Client: Which surface of the target does the binder cover?

Consultant: It covers several strands and their adjoining loops on an Smr domain-containing protein from Bacteroidota, where aromatic and aliphatic side chains lie among charged ones. Nothing here is measured: all structures and outcomes are computed predictions.

Client: The target sequence is: MEQERYDIEKDKNDFVYWFFSEGPRGRIKKGVRFRHMPDVGKNAFNLAFGDWEDSTKSLDDRVVSNNGDHLKVLHSVAEAVREFMNLWPDAVLHVRGSTSSRTRLYQMGIASFWKEISQEFEIWGKEGKEWGPFKKGVNYGEFLLFKKIN

The starting minibinder, our first incumbent, is: VRKFRRLLEAIRRLIRSMSDPADRRYLRKQYRLLRSVFERYRRGRITYDQLQIIFILLIADIEQRFGVSLFD

Backbone model:
């Protein structure tokens, strides 16, 4: 199942991808950030997305800015993930929503693009303290994503 | 490789020490997942770094929940 996406750009000097959401609330810069987790491992990264502020080089991942385009935004995030994983095929991505609304967005993205994503990636969800393979219809608080090795 | 086998055995000992059936069910589920990841590594299906990252994350959750240290 393919959805429209925005054109994404990789930031030259950061583990950041960005794109512009366009809609009734105007043009909103979105960022997808991969932050190294050195205490966990050299290939461990945290994934976050939100509104990107160039002047502070910061991501606002607590607010859900809605241009009526959440699937298009989530597809754009998924493509940024694919591009990052092509550069870093051994990466293990940790995803945690800063709010319950953010976690639901991540879960919606995974579920909406499952056929595409599950062919390339292992996806786990954390329900409470319990990790397991991602299942649609389960409310997760965190996710792990890593490339399948076949 | 030896450290991951030791961690799996430590979890098995922790399971045997639990009196609460819910705690045993939780630990058995996490043990099965970690064991399956270790088996995938043995078969060349994931890398050593991926194995280590997953163990660190899941072990940290177990340690936090029960107030134990499994890396001794």
């Amino acid at each position: 199942m393919e959805q429209e996406r925005y054109d994404i750009e990789k930031d030259k000097n950061d583990f950041v991808y960005w794109f512009f959401s366009e809609g009734p609330r105007g043009r909103i810069k979105k960022g997808v950030r991969f932050r190294h987790m050195p205490d966990v491992g050299k290939n461990a990264f945290n994934l976050a997305f939100g509104d990107w502020e160039d002047s502070t080089k910061s991501l606002d991942d607590r607010v859900v800015s809605n241009n009526g385009d959440h699937l298009k935004v989530l597809h754009s995030v998924a493509e940024a993930v694919r591009e990052f994983m092509n550069l870093w095929p051994d990466a293990v991505l940790h995803v945690r929503g800063s709010t319950s609304s953010r976690t639901r967005l991540y879960q919606m993205g995974i579920a909406s693009f499952w056929k595409e994503i599950s062919q390339e990636f292992e996806i786990w969800g954390k329900e409470g303290k319990e990790w397991g393979p991602f299942k649609k219809g389960v409310n997760y608080g965190e996710f792990l994503l890593f490339k399948k090795i076949n | 490789v030896r450290k991951f086998r030791r961690l799996l055995e430590a979890i098995r000992r922790l399971i045997r020490s639990m009196s609460d059936p819910a705690d045993r069910r939780y630990l058995r589920k996490q043990y099965r997942l970690l064991r399956s990841v270790f088996e995938r590594y043995r078969r060349g299906r994931i890398t050593y770094d991926q194995l280590q990252i997953i163990f660190i994350l899941l072990i940290a959750d177990i340690e936090q929940r029960f107030g134990v240290s499994l890396f001794d």

I begin with p.Gln30Ile + p.Thr47Val + p.Ile53Leu. Binder Gln30 touches target Glu130 and hydrogen-bonds to the Trp131 backbone, Thr47 grazes target Asp90 and Ile149, and Ile53 contacts target Val40, Asn43, Ala44 and Val92. Beneficial, detrimental or neutral?

Consultant: Strongly detrimental, by prediction. No reliable binding arrangement emerges. Isoleucine cannot make Gln30's hydrogen bond, but any of the three replacements could be responsible.

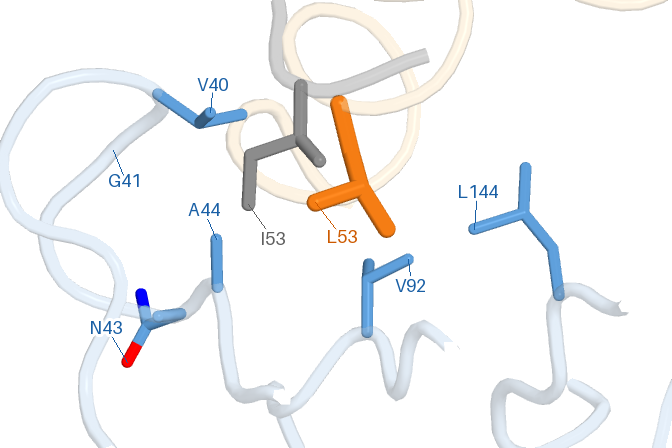
Binder p.Ile53Leu is overlaid on the earlier pose near target Val40, Asn43 and Val92, with the old side chain gray, the new orange and target residues blue. These views use one predicted model apiece and draw its polar contacts as dashes; some don't hold up in repeat predictions, and the text doesn't count them.

Client: Take p.Gln30Met + p.Leu58Met. Gln30 has that backbone bond, and Leu58 rests on target Trp124 and Trp131. Would the complex be more or less stable?

Consultant: Much less stable, as modelled. Met58 keeps both tryptophan contacts, while Met30 only brushes Trp131, so the missing hydrogen bond is the likelier cause.

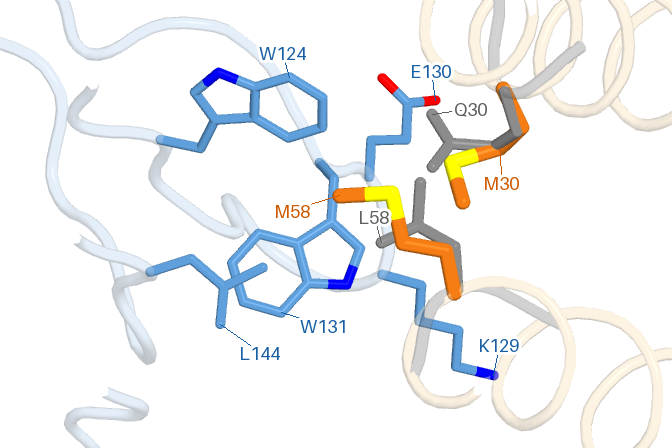
Binder p.Gln30Met + p.Leu58Met is shown with target Trp124, Glu130 and Trp131.

Client: In p.Ile53Ala + p.Arg65Glu, Ile53 sits against the target patch around Val40 and Val92, and Arg65 has no lasting contact. Gain, loss or neutral for binding?

Consultant: A predicted gain, and this becomes the incumbent. Ala53 touches only Val92, and Glu65 forms a salt bridge with target Lys129. Binder Gln50 gains a hydrogen bond to the target's Lys147 backbone, though binder Asp49 loses its bond to Asn43 and nears the like-charged Asp90. Reduced bulk may let the helix settle, or the new charge pair may help.

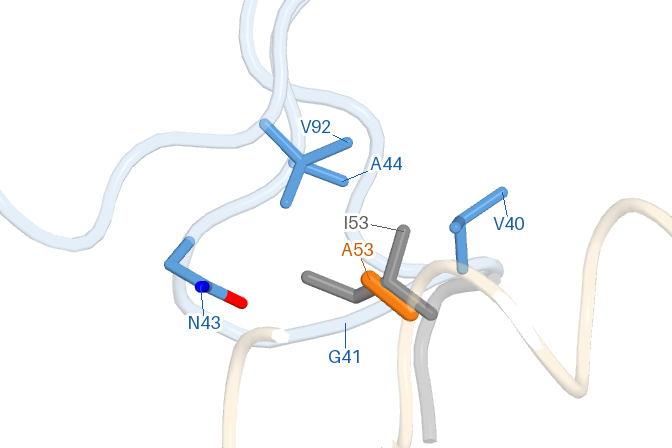
Binder p.Ile53Ala is shown with target Val40, Asn43, Ala44 and Val92.

Client: How would you label p.Gln30Arg + p.Gln50Leu? Gln30 bonds to the target backbone at Trp131, and Gln50 at Lys147 while touching Asp90 and Val92.

Consultant: Severely detrimental in the prediction, with no trustworthy placement. Leucine cannot hydrogen-bond through its side chain, and arginine differs in reach and charge, so both links may be lost.

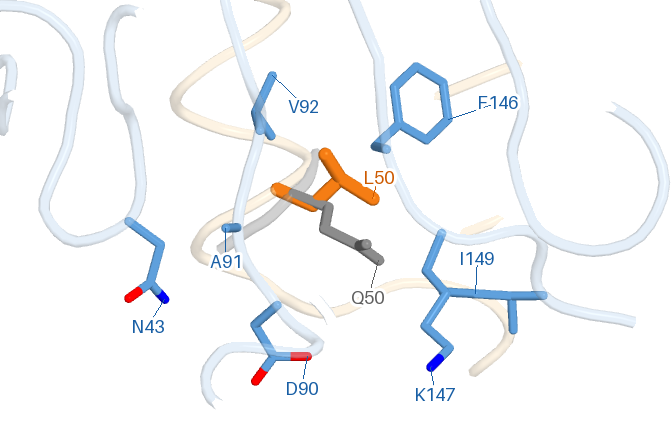
Binder p.Gln50Leu is shown with target Asp90, Val92 and Lys147.

Client: What happens to stability with p.Leu57Val + p.Leu58Val? Leu57 meets target Val40 and Leu144, and Leu58 the two tryptophans.

Consultant: It is expected to stay about equal, so the incumbent remains. Val57 touches Trp131 and Leu144, and Val58 only Trp131. Shorter hydrophobic side chains apparently cover this patch adequately.

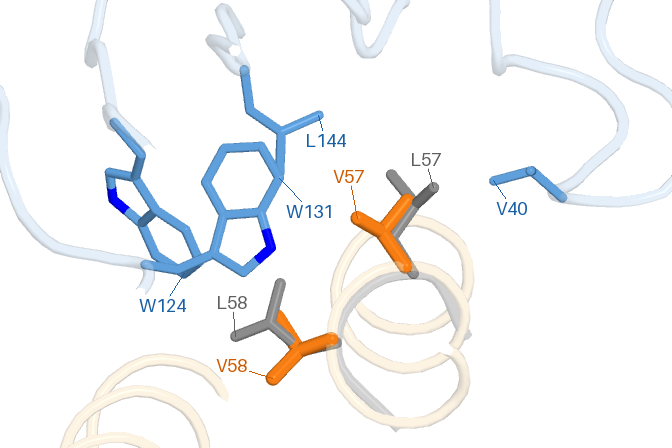
Binder p.Leu57Val + p.Leu58Val is shown with target Val40, Trp124, Trp131 and Leu144.

Client: Is p.Tyr26Phe + p.Arg45Gln a gain, a loss or neutral? Tyr26 lies against target Lys129 and Glu130, hydrogen-bonding to the Lys129 backbone. Arg45 bonds backbone to backbone with target Ile149.

Consultant: Predicted neutral, and not kept. Phe26 retains the packing without the hydroxyl's bond, and Gln45 just grazes Ile149. Neither hydrogen bond seems essential.

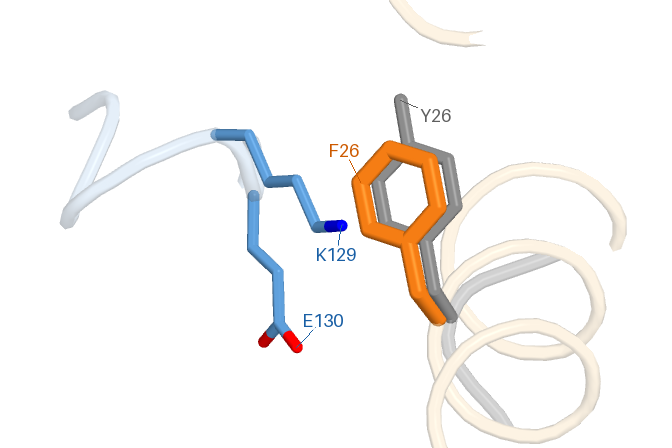
Binder p.Tyr26Phe is shown with target Lys129 and Glu130.

Client: Which label fits p.Ala53Tyr + p.Leu58Phe? Ala53 touches target Val92, and Leu58 the tryptophan pair.

Consultant: Heavily detrimental, as computed, with no dependable pose. Aromatic rings may overcrowd the interface at either position or both.

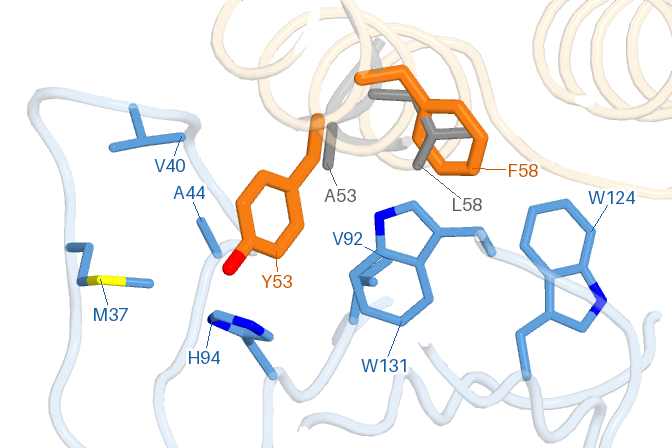
Binder p.Ala53Tyr + p.Leu58Phe is shown with target Val40, Val92, Trp124 and Trp131.

Client: Consider p.Gln30Met + p.Val37Glu + p.Gln50Leu. Both glutamines bond to target backbone, and Val37 leans on target Trp124. More or less stable?

Consultant: Far less stable, by prediction, and the binder's position is uncertain. Losing both amides and putting a charge against an aromatic ring are each plausible causes.

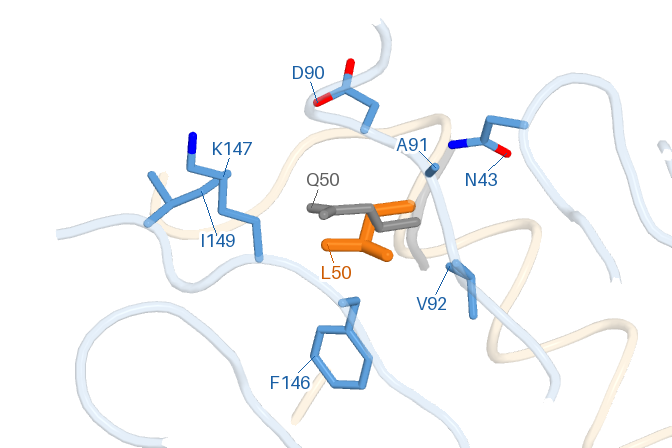
Binder p.Gln50Leu is shown with target Val92, Phe146 and Lys147.

Client: In p.Leu27Ala + p.Arg40Asp, Leu27 has no persistent contact, and binder Arg40 pairs with target Glu122. Gain, loss or neutral?

Consultant: A modelled gain, giving a new incumbent. Ala27 stays off the target, while Asp40 forms a salt bridge with target Lys148. Binder Ile46, Asp49 and Ile54 pick up contacts with Lys148, Lys42 and Val92 respectively. Switching charge partners may seat the binder better.

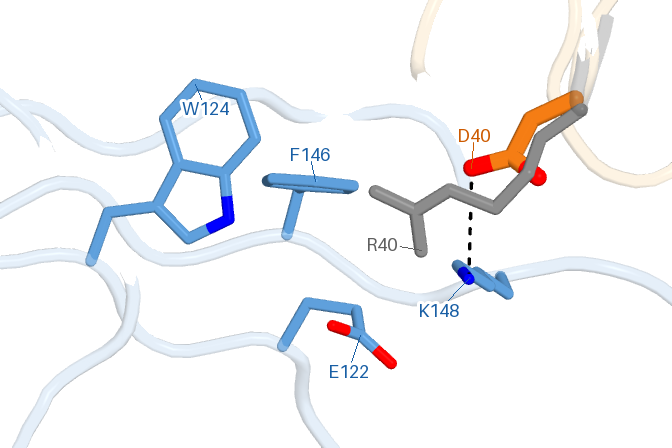
Binder p.Arg40Asp is shown with target Glu122 and Lys148.

Client: What is the label for p.Lys29Ser + p.Ile56Thr + p.Leu58Val? Lys29 has a salt bridge with target Glu130, Ile56 touches target Val40, and Leu58 both tryptophans.

Consultant: Predicted beneficial, and all three carry forward. Ser29 hydrogen-bonds to Glu130, Thr56 still touches Val40, and Val58 keeps only Trp131. Smaller side chains may fit more easily, though the contacts show no obvious cause.

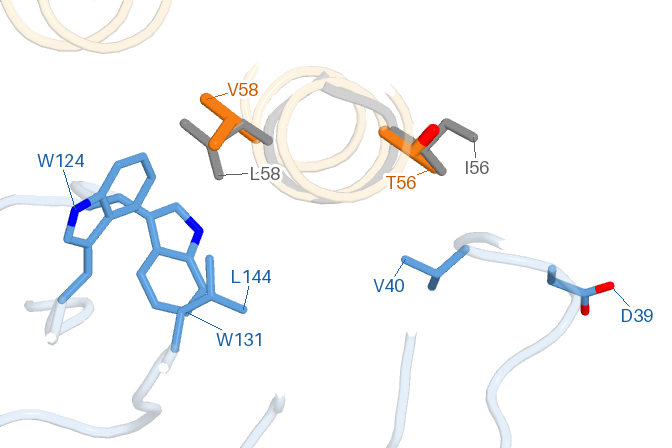
Binder p.Ile56Thr + p.Leu58Val is shown with target Val40, Trp124 and Trp131.

Client: Does p.Asp40Trp + p.Asp61Glu alter stability? Asp40 pairs with target Lys148, while Asp61 pairs with target Lys126 and hydrogen-bonds to Trp131.

Consultant: Hardly, in the prediction, so the incumbent stands. Trp40 spreads over target Glu122, Trp124, Phe146 and Lys148. Glu61 keeps its salt bridge but loses the Trp131 bond and approaches target Glu142. Added packing may offset the poorer polar contacts.

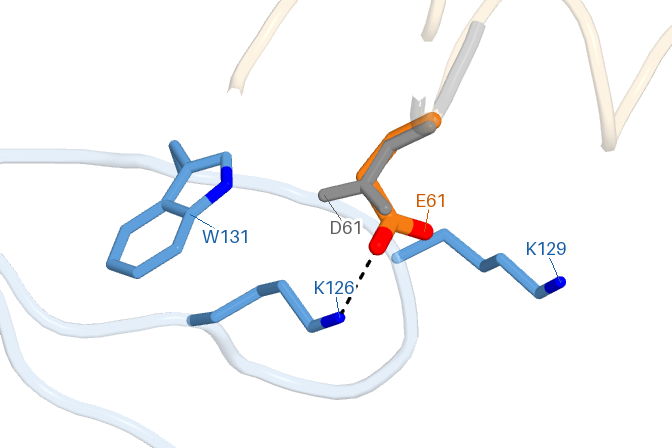
Binder p.Asp61Glu is shown with target Lys126, Lys129 and Trp131.

Client: Gain, loss or neutral for p.Arg2Met + p.Arg45Lys? Arg2 has no regular target contact, and Arg45 has its backbone bond to target Ile149.

Consultant: Computed as neutral, and set aside. Met2 also stays clear, and Lys45 preserves the bond, which uses no side-chain atoms.

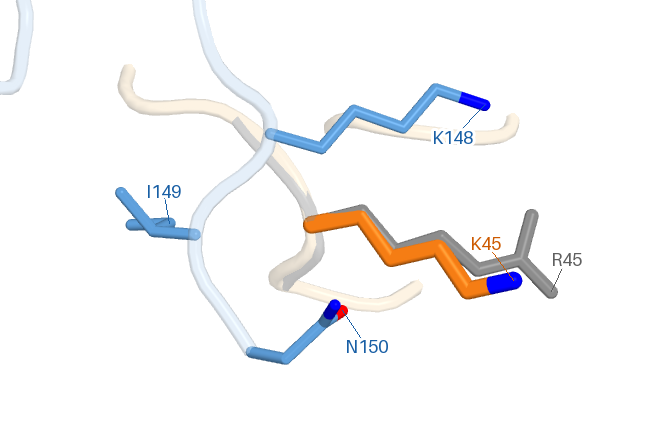
Binder p.Arg45Lys is shown with target Lys148, Ile149 and Asn150.

Client: How do you label p.Arg45Lys + p.Leu57Val, with Arg45 bonded to target Ile149 and Leu57 on target Val40 and Leu144?

Consultant: Neutral is the prediction, leaving the incumbent in place. The backbone bond persists, and Val57 trades Val40 for Trp131, apparently an even exchange.

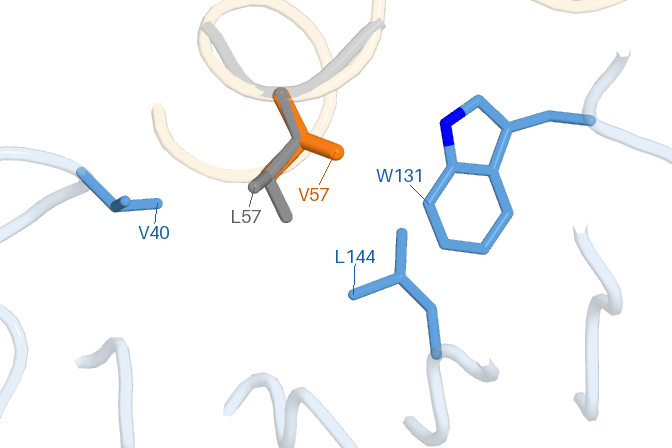
Binder p.Leu57Val is shown with target Val40, Trp131 and Leu144.

Client: With p.Ala22Asp + p.Ile46Val, Ala22 makes no sustained contact and Ile46 rests against target Lys148. Is the complex more or less stable?

Consultant: About equally stable, as modelled, so neither is adopted. Asp22 finds no partner, and Val46 only skims target Phe146 and Lys148, suggesting that close packing here matters little.

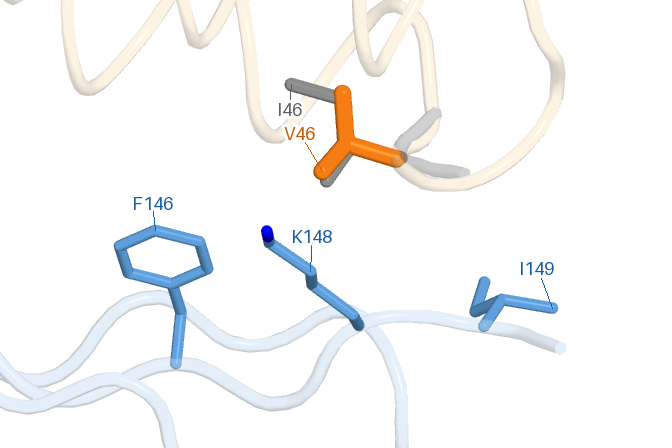
Binder p.Ile46Val is shown with target Phe146, Lys148 and Ile149.

Client: Then p.Ala27Leu + p.Ser29Lys restores two starting residues. Ala27 is off the interface, and Ser29 bonds to target Glu130. Gain, loss or neutral?

Consultant: Expected to be neutral, so the incumbent holds. Leu27 touches no target residue steadily, Lys29 regains its salt bridge, and binder Asp49 leaves target Lys42. This suggests the earlier gains owe more to Asp40 and to Thr56 or Val58.

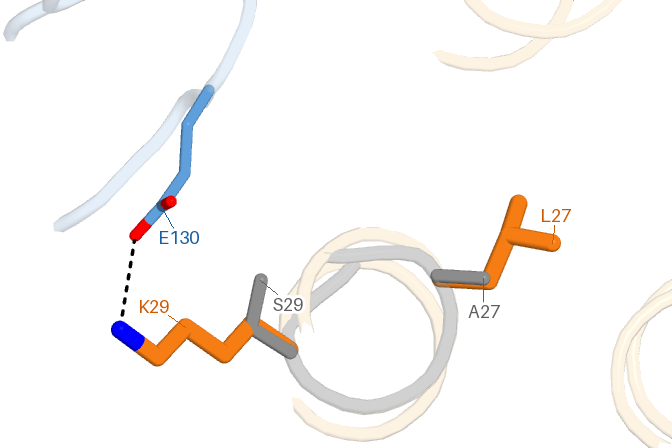
Binder p.Ala27Leu + p.Ser29Lys is shown with target Glu130.

Client: What label suits p.Gln30Leu + p.Ile46Thr? Gln30 touches target Glu130 and Trp131, bonding to the latter's backbone, and Ile46 meets target Lys148.

Consultant: Sharply detrimental, by prediction. Leu30 touches Trp131 without the hydrogen bond, and Thr46 makes only glancing contacts. Since valine also loosens position 46 and is tolerated, suspicion falls mainly on Leu30.

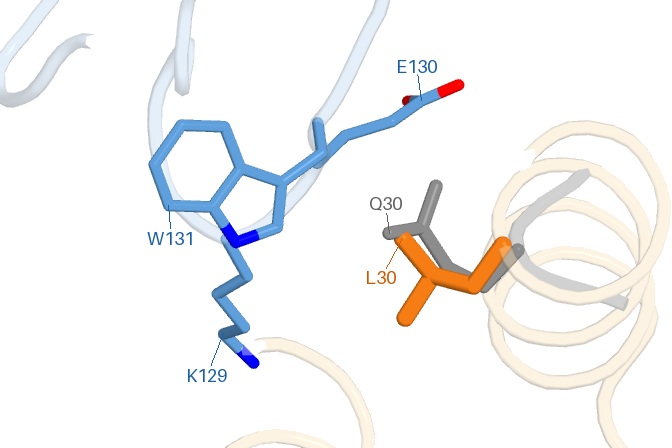
Binder p.Gln30Leu is shown with target Lys129, Glu130 and Trp131.

Client: And stability with p.Ser19Thr + p.Arg45Lys + p.Ile46Val? Ser19 has no steady partner, Arg45 bonds to target Ile149, and Ile46 touches target Lys148.

Consultant: Predicted to be about the same, so nothing changes. Thr19 stays clear, Lys45 keeps the backbone bond, and Val46 brushes target Phe146, Lys148 and Ile149. This loop seems to accept conservative replacements.

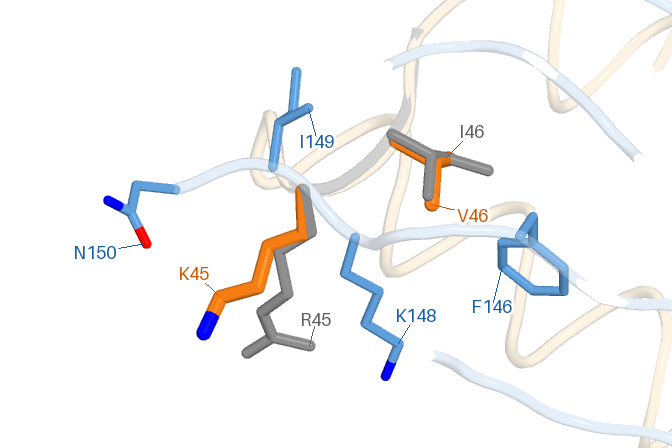
Binder p.Arg45Lys + p.Ile46Val is shown with target Phe146, Lys148 and Ile149.

Client: Which candidate is best overall?

Consultant: The incumbent, carrying p.Leu27Ala + p.Lys29Ser + p.Arg40Asp + p.Ile53Ala + p.Ile56Thr + p.Leu58Val + p.Arg65Glu. It is predicted to bind far better than the start, with a confidently modelled interface.

Its sequence is: VRKFRRLLEAIRRLIRSMSDPADRRYARSQYRLLRSVFEDYRRGRITYDQLQAIFTLVIADIEQEFGVSLFD

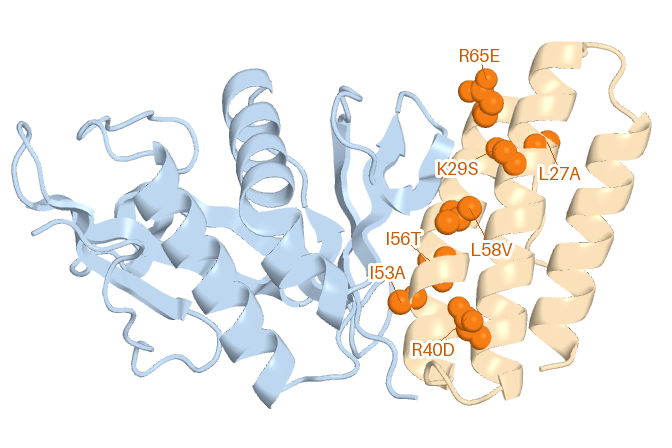
The final complex shows the target in pale blue and the binder in pale orange, with side chains that differ from the start as orange spheres.

Client: What does this target want from a binder?

Consultant: The predictions favor glutamines at binder positions 30 and 50, bonding to the target backbone at Trp131 and Lys147. Every candidate replacing either fares far worse, although neither is ever replaced alone.

They also favor aliphatic side chains at binder 33, 37, 54, 57 and 58 over the target's Trp124, Trp131, Leu144 and Phe146, with compact residues at 53 and 56. Around that core, binder Asp40 and Asp61 suit target Lys148 and Lys126, though a tryptophan and glutamate pair does about as well. Binder 26 accepts either ring tried, 29 takes serine or lysine, and 45 and 46 tolerate conservative changes.

The predictions argue against losing the glutamines and, more tentatively, against aromatic bulk at 53 and 58 or a charge at 37. Glu65's salt bridge is not among the final contacts, so its contribution remains uncertain.